# A nanobody against Leptonema illini pyrimidine/purine nucleoside phosphorylase

The surface this nanobody covers on pyrimidine/purine nucleoside phosphorylase from Leptonema illini is a patch of strands and neighboring loops, where aromatic side chains lie among charged and polar ones.

Target sequence: MEHFDNVRLVPKANIYDGGKCVSHTFYSEDWKKKTAGVMFPATHHFNTEEPERMDVIEGQCRVRLAGETDWKEYQKGEFFDVPGHSSFDIEIIETMHYICHFG

Starting nanobody: QVQLQESGGGLVQAGGSLKLSCTASGLSSTIMSRGWFRQIARKKREFVASISVSDGITNYLDSVKGRFIISRDDAKNTLYLQMNSLKPEDTAVYYCAALDVWDEDGHHKDSIYWGQGTQVTVSS

This is the structural model for those sequences.
């Protein structure tokens, strides 16, 4: 089971899509920005500024990156990368727990 | 406007000590952490030490634990790094830094402010 020690957690949550996506921002001890979150069944669209890596901790989704026509499925233990200054669509098939790494 | 200025770098023999200082002006109330990073020649800037503004909890790069001590003097707006038992591999430019995290229109924003750096050279 993966965990993070010695983090600075931002208490105010990030809330998207009426509560269907909720996360908390935290910083590792070397000041790397991350979020820990949950996405409930729905289709979401997100824009990126920095590059992001999405680690799927639990659940199942499918993802379509900007400029692609096909969806790719991801489940527990898998990850996907999104370029900075881009976007992606994500459909949550089974409630997804995730860690997002920025930069 | 945030300004960070390091001082106290220099040349020291292995096994010696140096104390770095960083004076700050313009820090906002949303500063979450203060810290030190270093850049060894031909390498990426790496984290060295930090101290949390709210609770004083410190973190250290594993290779400096037990040798380096971060501290603050809030009355002087000054951050310190006491460096003991210095090794040639500690040779680097050391940067003072501040991590600012705030909420703007329902979104978390962040920024890292950097000083200009101070050279530390450890001779064998």

All structures and binding effects here come from computation, and none is an experimental observation. Residues are numbered sequentially along each chain, without an antibody numbering scheme. Each round makes replacements in the running best, initially the starting nanobody, so replaced positions always belong to the binder.

## CDR3 and CDR1 at target N14 and R8

Problem 1. Binder H108 in CDR3 rests against target V10 and hydrogen-bonds to target N14 and the K12 backbone. What follows from H to L at position 108?

Solution. Predicted affinity decreases sharply, and the starting design remains the running best. The variant cannot be placed reliably on the target. Leucine's side chain makes no hydrogen bonds, which probably suits this polar spot poorly.

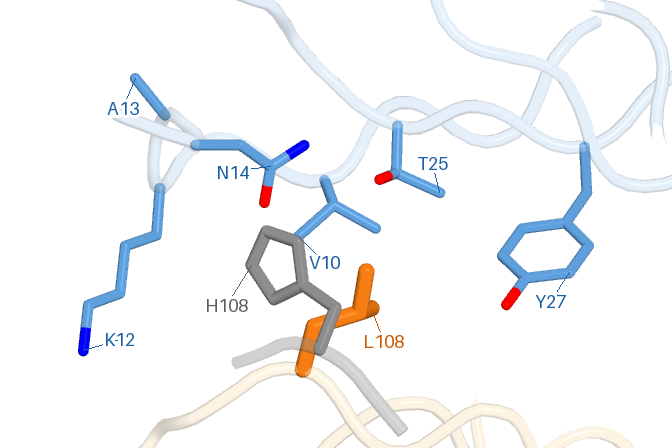
H to L at position 108, with the old side chain gray, the new one orange, and target residues including V10, K12 and N14 blue. These views use one predicted model apiece and draw its polar contacts as dashes; the text follows the consensus of the predictions, so the two can differ.

Problem 2. Binder M32 in CDR1 lies against target R8 and Y27, while H108 meets target V10, K12 and N14. How does M to L at position 32 fare with H to N at position 108?

Solution. The pair is computed to be favorable and becomes the running best. L32 keeps the same partners. N108 hydrogen-bonds to the target's K12 backbone and engages target N14 through both side chain and backbone, while binder H107 gains a bond to the target's I15 backbone. A compact amide may fit this edge well, though either replacement could be responsible.

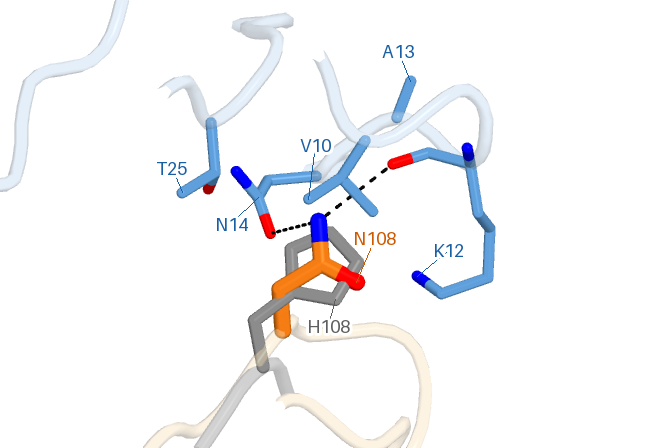
H to N at position 108, beside target V10, K12 and N14.

## Around target W31 and Y27

Problem 3. Binder R34 in CDR1 only grazes target W31, and S50 in CDR2 sits against it. What comes of R to F at position 34 with S to V at position 50?

Solution. This is expected to be a much weaker binder and is dropped. Both positions meet W31 much as before, but binder L32 loses target Y27, and binder H107 and N108 lose their bonds to the target backbone. The new shapes may shift how the whole nanobody sits.

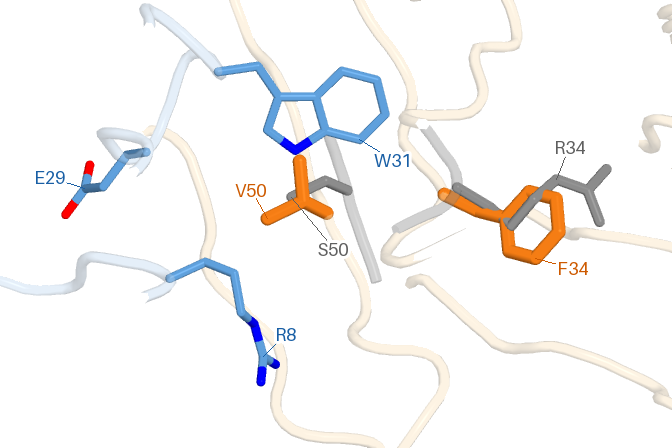
S to V at position 50 and R to F at position 34, with target R8, E29 and W31.

Problem 4. Binder S33 in CDR1 contacts target W31. What does S to A at position 33 do?

Solution. Predicted affinity falls steeply, so serine stays. A33 still touches W31, yet binder L32, F47 and H107 lose contacts with target R8, E29 and I15, respectively. The hydroxyl may help seat this particular design, although the local contacts do not show how.

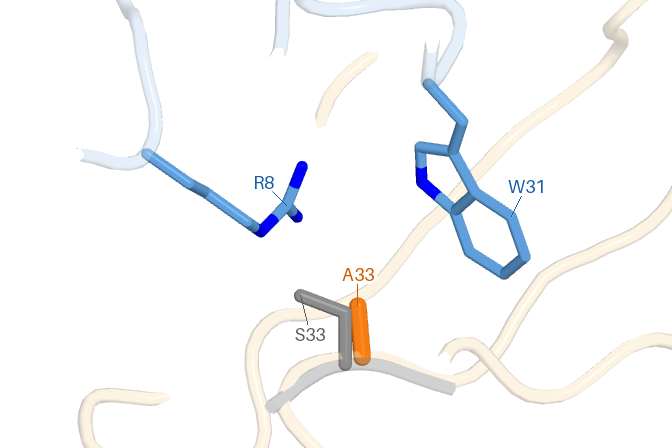
S to A at position 33, near target R8 and W31.

Problem 5. Binder S33 lies against target W31, which G35 in CDR1 just brushes. What happens with S to T at position 33 and G to K at position 35?

Solution. The combination is computed to be strongly unfavorable and is discarded. No dependable bound arrangement emerges. A branched residue and a long charged one may crowd the tryptophan.

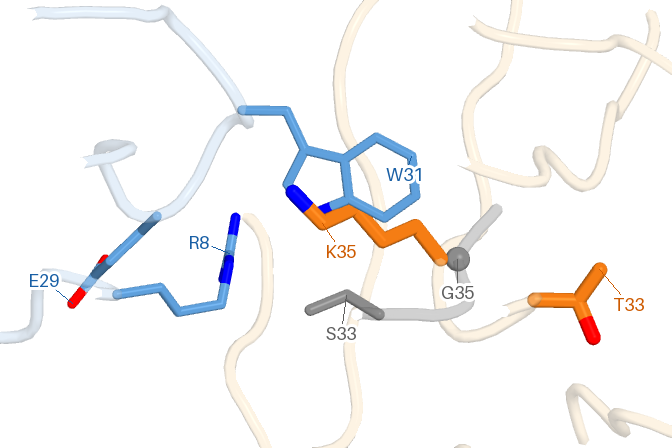
G to K at position 35 and S to T at position 33, overlaid on the earlier design's pose with target R8, E29 and W31.

Problem 6. Binder S33 and the CDR3 residue I112 both touch target W31. How does S to L at position 33 fare with I to L at position 112?

Solution. A far weaker binder is expected, and the running best stands. Its placement is too uncertain to give contacts. Extra bulk at 33 or altered branching at 112 could spoil the fit around the ring.

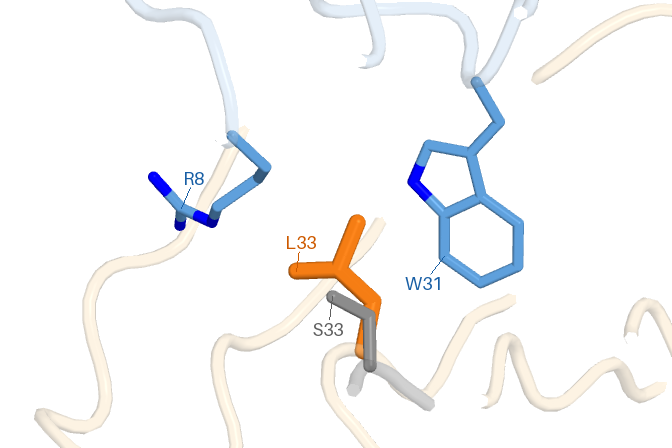
S to L at position 33, with target R8 and W31.

Problem 7. In CDR3, A97 contacts target W31, and G106 skims target K12 through I15. Binder D110 lies against target Y27 and K33, with a hydrogen bond to the former and a salt bridge to the latter. What follows from A to F at position 97, G to E at position 106 and D to W at position 110?

Solution. Predicted affinity decreases greatly, and none is kept. The complex cannot be modelled with confidence. Added bulk and loss of the salt bridge are plausible causes that this round cannot separate.

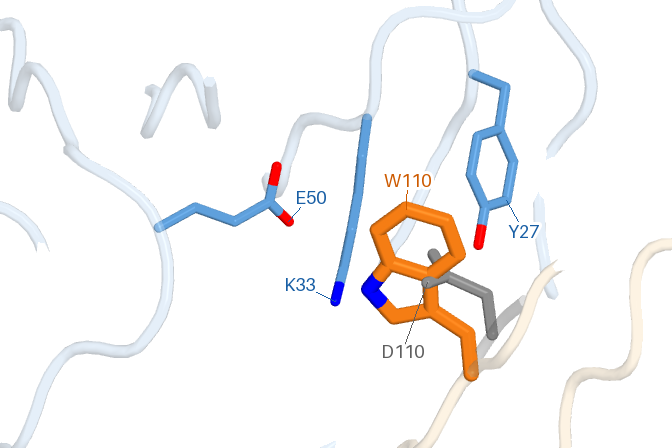
D to W at position 110, beside target Y27, K33 and E50.

Problem 8. Binder L99 in CDR3 touches both target Y27 and W31. What is the effect of L to I at position 99?

Solution. The replacement is computed to be highly unfavorable, so leucine remains. No trustworthy binding geometry is found. Because the two residues share size and hydrophobic character, shape probably matters: isoleucine branches closer to the backbone and may fit the two rings poorly.

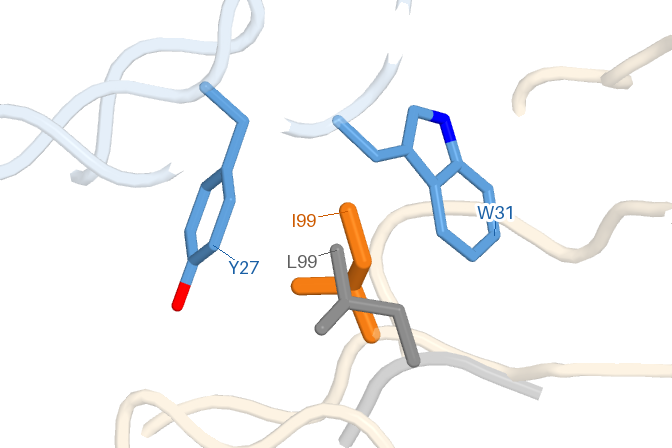
L to I at position 99, with target Y27 and W31.

Problem 9. Binder A97 meets target W31, and D110 bonds with target Y27 and K33. What about A to S at position 97 with D to Y at position 110?

Solution. Predicted affinity decreases, and the pair is set aside. S97 still meets W31. Y110 lies against target Y27, K33 and E50 and hydrogen-bonds to E50, but aspartate's polar links are gone. Binder N108 gains a bond to target Y27, while binder L32, D103 and H107 lose contacts. The missing salt bridge may contribute, as may a hydroxyl beside the tryptophan.

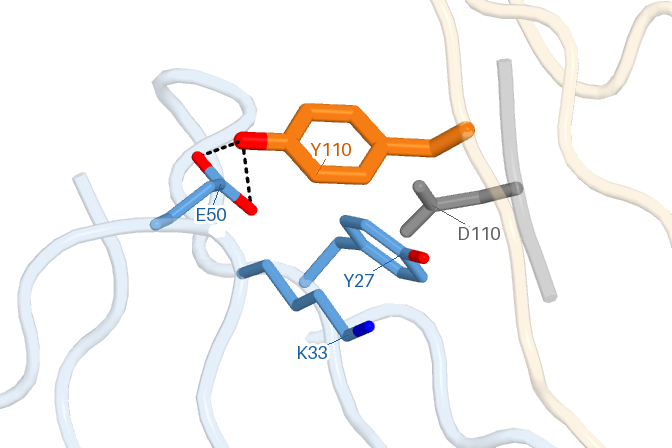
D to Y at position 110, near target Y27, K33 and E50.

## CDR3 along target K12 to Y16

Problem 10. Binder H107 leans on target Y16 and hydrogen-bonds to the target's I15 backbone. What does H to R at position 107 bring?

Solution. Predicted affinity is about the same, and histidine is retained. R107 keeps the Y16 contact without the hydrogen bond, suggesting that this bond adds little.

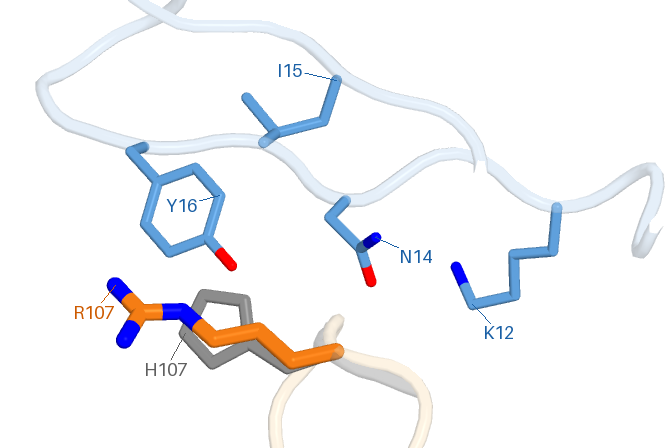
H to R at position 107, with target K12, N14, I15 and Y16.

Problem 11. Binder D103 rests against target K12 and forms a salt bridge with it. How does D to Y at position 103 fare?

Solution. Predicted affinity increases, making this the running best. Y103 lies against K12 and hydrogen-bonds to the target's A13 backbone. Binder H107 trades its bond to target I15 for contact with target N14. An aromatic ring along lysine's hydrocarbon stem, together with the new hydrogen bond, seems to outweigh the lost charge pair.

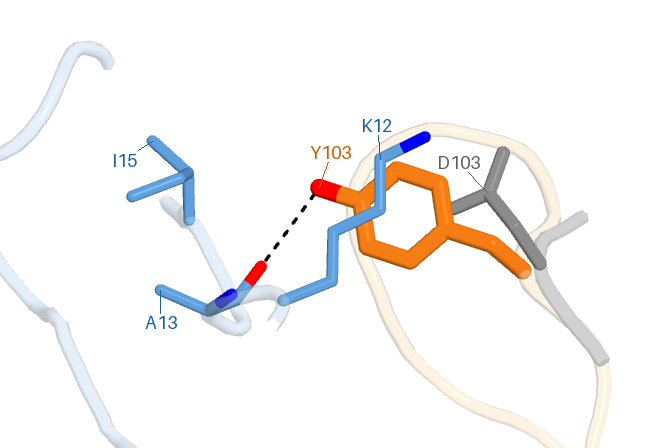
D to Y at position 103, beside target K12, A13 and I15.

Problem 12. Binder H107 now touches target N14 and Y16. What does H to R at position 107 do in this setting?

Solution. The replacement is computed to be roughly neutral and is not adopted. R107 contacts only Y16, so the N14 contact appears dispensable.

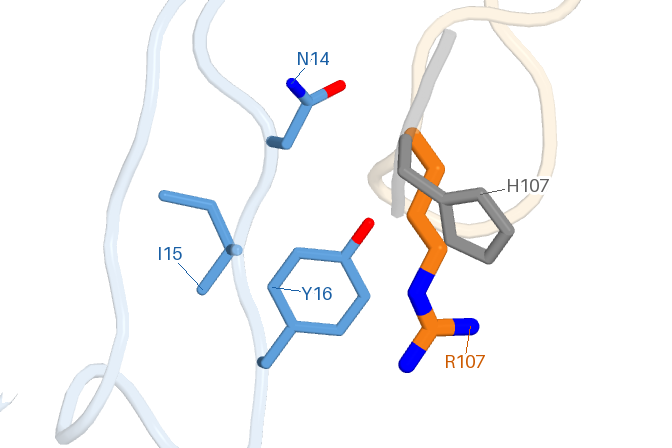
H to R at position 107, near target N14, I15 and Y16.

Problem 13. With binder H107 still against target N14 and Y16, what follows from H to M at position 107?

Solution. A binder of similar strength is expected, and the running best is unchanged. M107 rests on Y16, and binder N108 picks up contact with target V10. Histidine, arginine and methionine all reach the tyrosine, which apparently accepts varied chemistry.

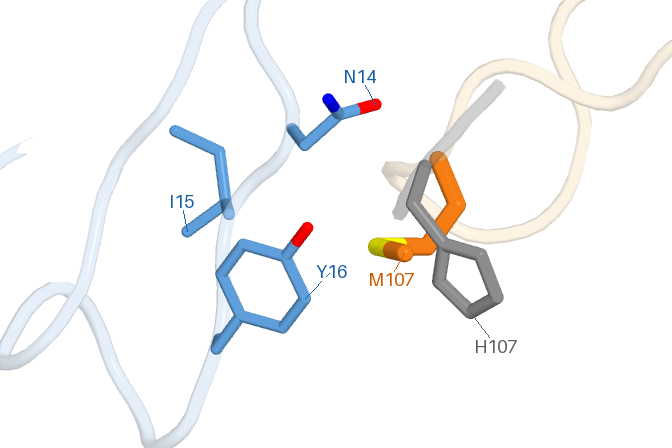
H to M at position 107, with target N14, I15 and Y16.

Problem 14. Binder R34 and A98 only brush target W31, while Y103 engages target K12 and the A13 backbone. What results from R to H at position 34, A to V at position 98 and Y to S at position 103?

Solution. The set is computed to be unfavorable and is left behind. H34 and V98 remain at the fringe of W31. S103 touches and hydrogen-bonds to K12 but lacks the bond to A13. Losing tyrosine's ring and reach is a likely cause, though the other replacements may share the cost.

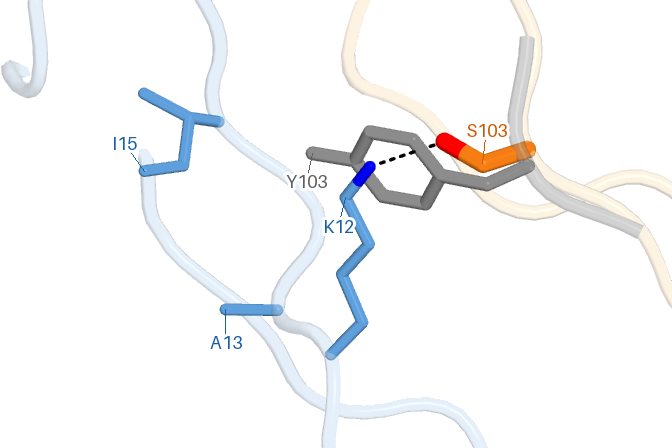
Y to S at position 103, beside target K12, A13 and I15.

Problem 15. Binder D55 in CDR2 forms a salt bridge with target R8, L99 touches target Y27 and W31, and Y103 meets target K12 and A13. What happens with D to S at position 55, L to G at position 99 and Y to D at position 103?

Solution. Predicted affinity drops sharply, and the running best holds. No reliable complex is available to inspect. Removing a charge pair, a hydrophobic contact and the tyrosine together probably strips away too much support.

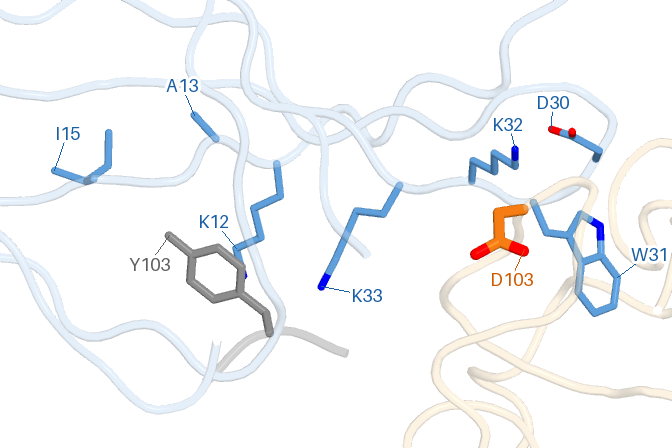
Y to D at position 103, overlaid on the earlier design's pose with target residues including K12, A13 and I15.

Problem 16. Binder E104 has no lasting target contact, whereas H107 touches target N14 and Y16. How does E to R at position 104 fare with H to R at position 107?

Solution. Predicted affinity hardly moves, and neither is carried forward. R104 finds no steady partner, and R107 keeps Y16. The charge reversal probably lies too far from the target to matter.

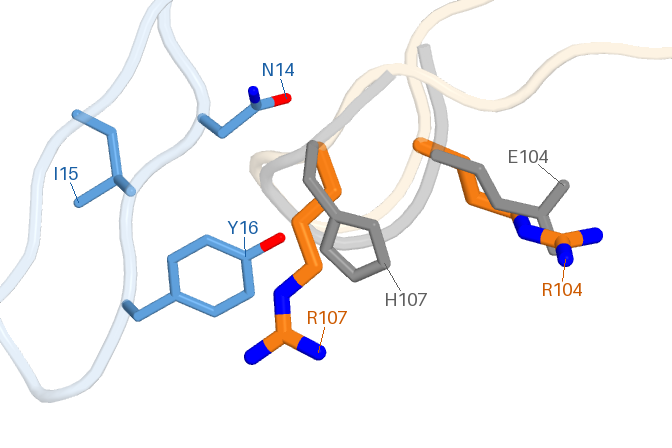
H to R at position 107 and E to R at position 104, with target N14, I15 and Y16.

Problem 17. Binder D105 makes no persistent contact with the target. What does D to N at position 105 do?

Solution. It is computed to make little difference, so aspartate stays. N105 also lacks a steady partner, suggesting that this charge contributes little.

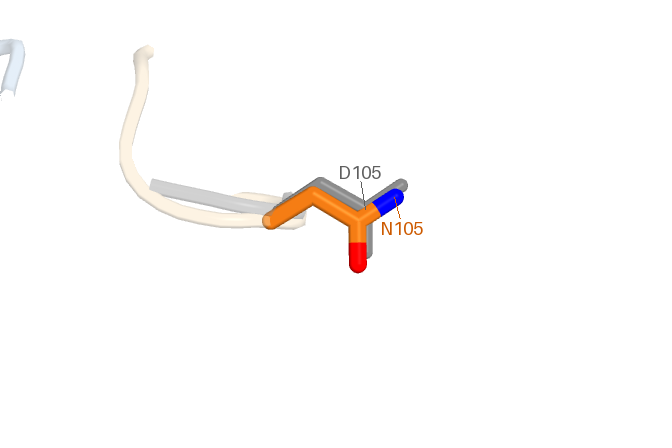
D to N at position 105, with no target residue near enough to draw.

## CDR1 and CDR2 at target W31 and R8

Problem 18. Binder G35 makes only glancing contact with target W31. What follows from G to R at position 35?

Solution. A much weaker binder is expected, and glycine is kept. R35 touches W31 and hydrogen-bonds to the target's E29 backbone, but it brings positive charge near target R8, and binder S50 loses contact with W31. Repulsion and crowding probably outweigh the new contacts, which would also fit the lysine variant in round 5.

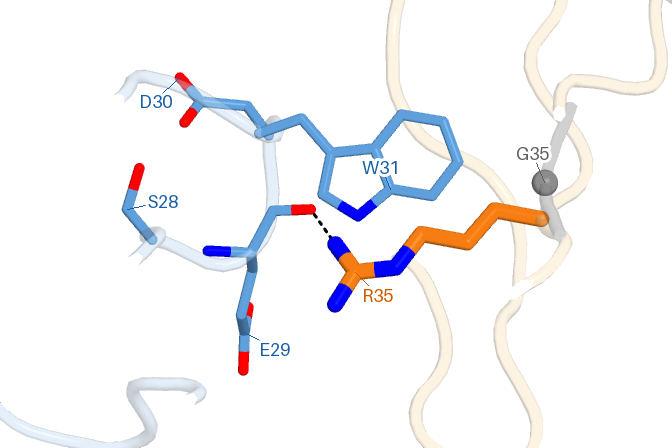
G to R at position 35, beside target S28, E29, D30 and W31.

Problem 19. Binder S33 touches target W31, S52 in CDR2 hydrogen-bonds to target R8, and S111 in CDR3 has no stable target contact. What comes of S to A at position 33, S to Y at position 52 and S to E at position 111?

Solution. This is expected to be a stronger binder and becomes the running best. A33 keeps W31, Y52 lies against R8, and E111 has no steady partner. Binder N59 gains a hydrogen bond to target N6. Aromatic rings often pair well with arginine, so Y52 is a plausible contributor, but no variant isolates it. Since A33 alone is computed to be strongly unfavorable in round 4, its effect may depend on the surrounding sequence.

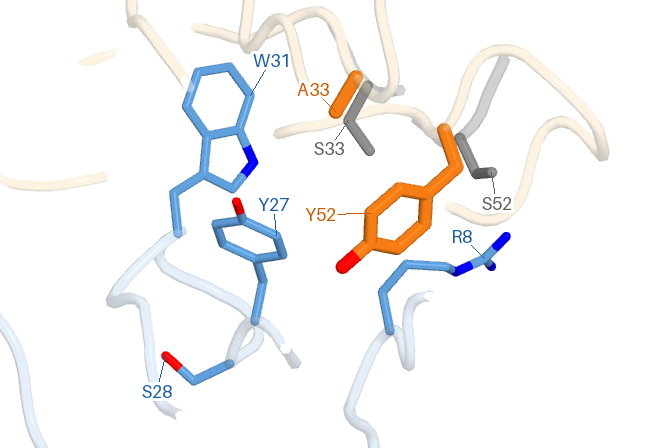
S to Y at position 52 and S to A at position 33, with target R8, Y27, S28 and W31.

## The whole interface

The overall best is the design from round 19: QVQLQESGGGLVQAGGSLKLSCTASGLSSTILARGWFRQIARKKREFVASIYVSDGITNYLDSVKGRFIISRDDAKNTLYLQMNSLKPEDTAVYYCAALDVWYEDGHNKDEIYWGQGTQVTVSS

It carries L32, A33, Y52, Y103, N108 and E111. Its interface is modelled with confidence, and it is expected to be a far stronger binder than the starting nanobody.

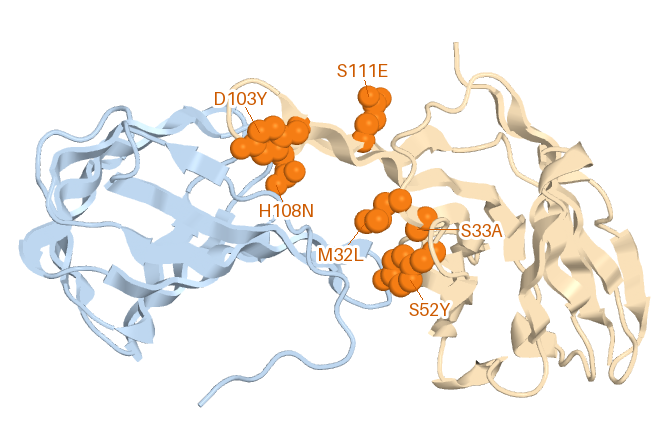
The final complex, with the target pale blue, the binder pale orange and side chains that differ from the start as orange spheres.

## What this surface wants from a binder

The predictions favor a close, largely hydrophobic fit around target W31 and Y27. Binder F37, L99 and I112 surround the tryptophan alongside small residues at 33, 50 and 97, while binder L32, L99 and V101 meet the tyrosine. Leucine at 99 and glycine at 35 have the clearest support from single replacements.

Along target K12 to Y16, they favor side chains that hydrogen-bond to the target backbone, namely tyrosine at binder position 103 and asparagine at 108. Binder positions 104, 105 and 107 tolerate the replacements tried. The favored design also keeps binder D55 and D110 opposite target R8 and K33, and sets binder Y52 against that arginine.

The predictions argue against long, positively charged residues at binder position 35, isoleucine at 99 and leucine at 108. With less certainty, because those replacements come in combinations, they also discourage adding bulk around target W31 or giving up the aspartate at binder position 110.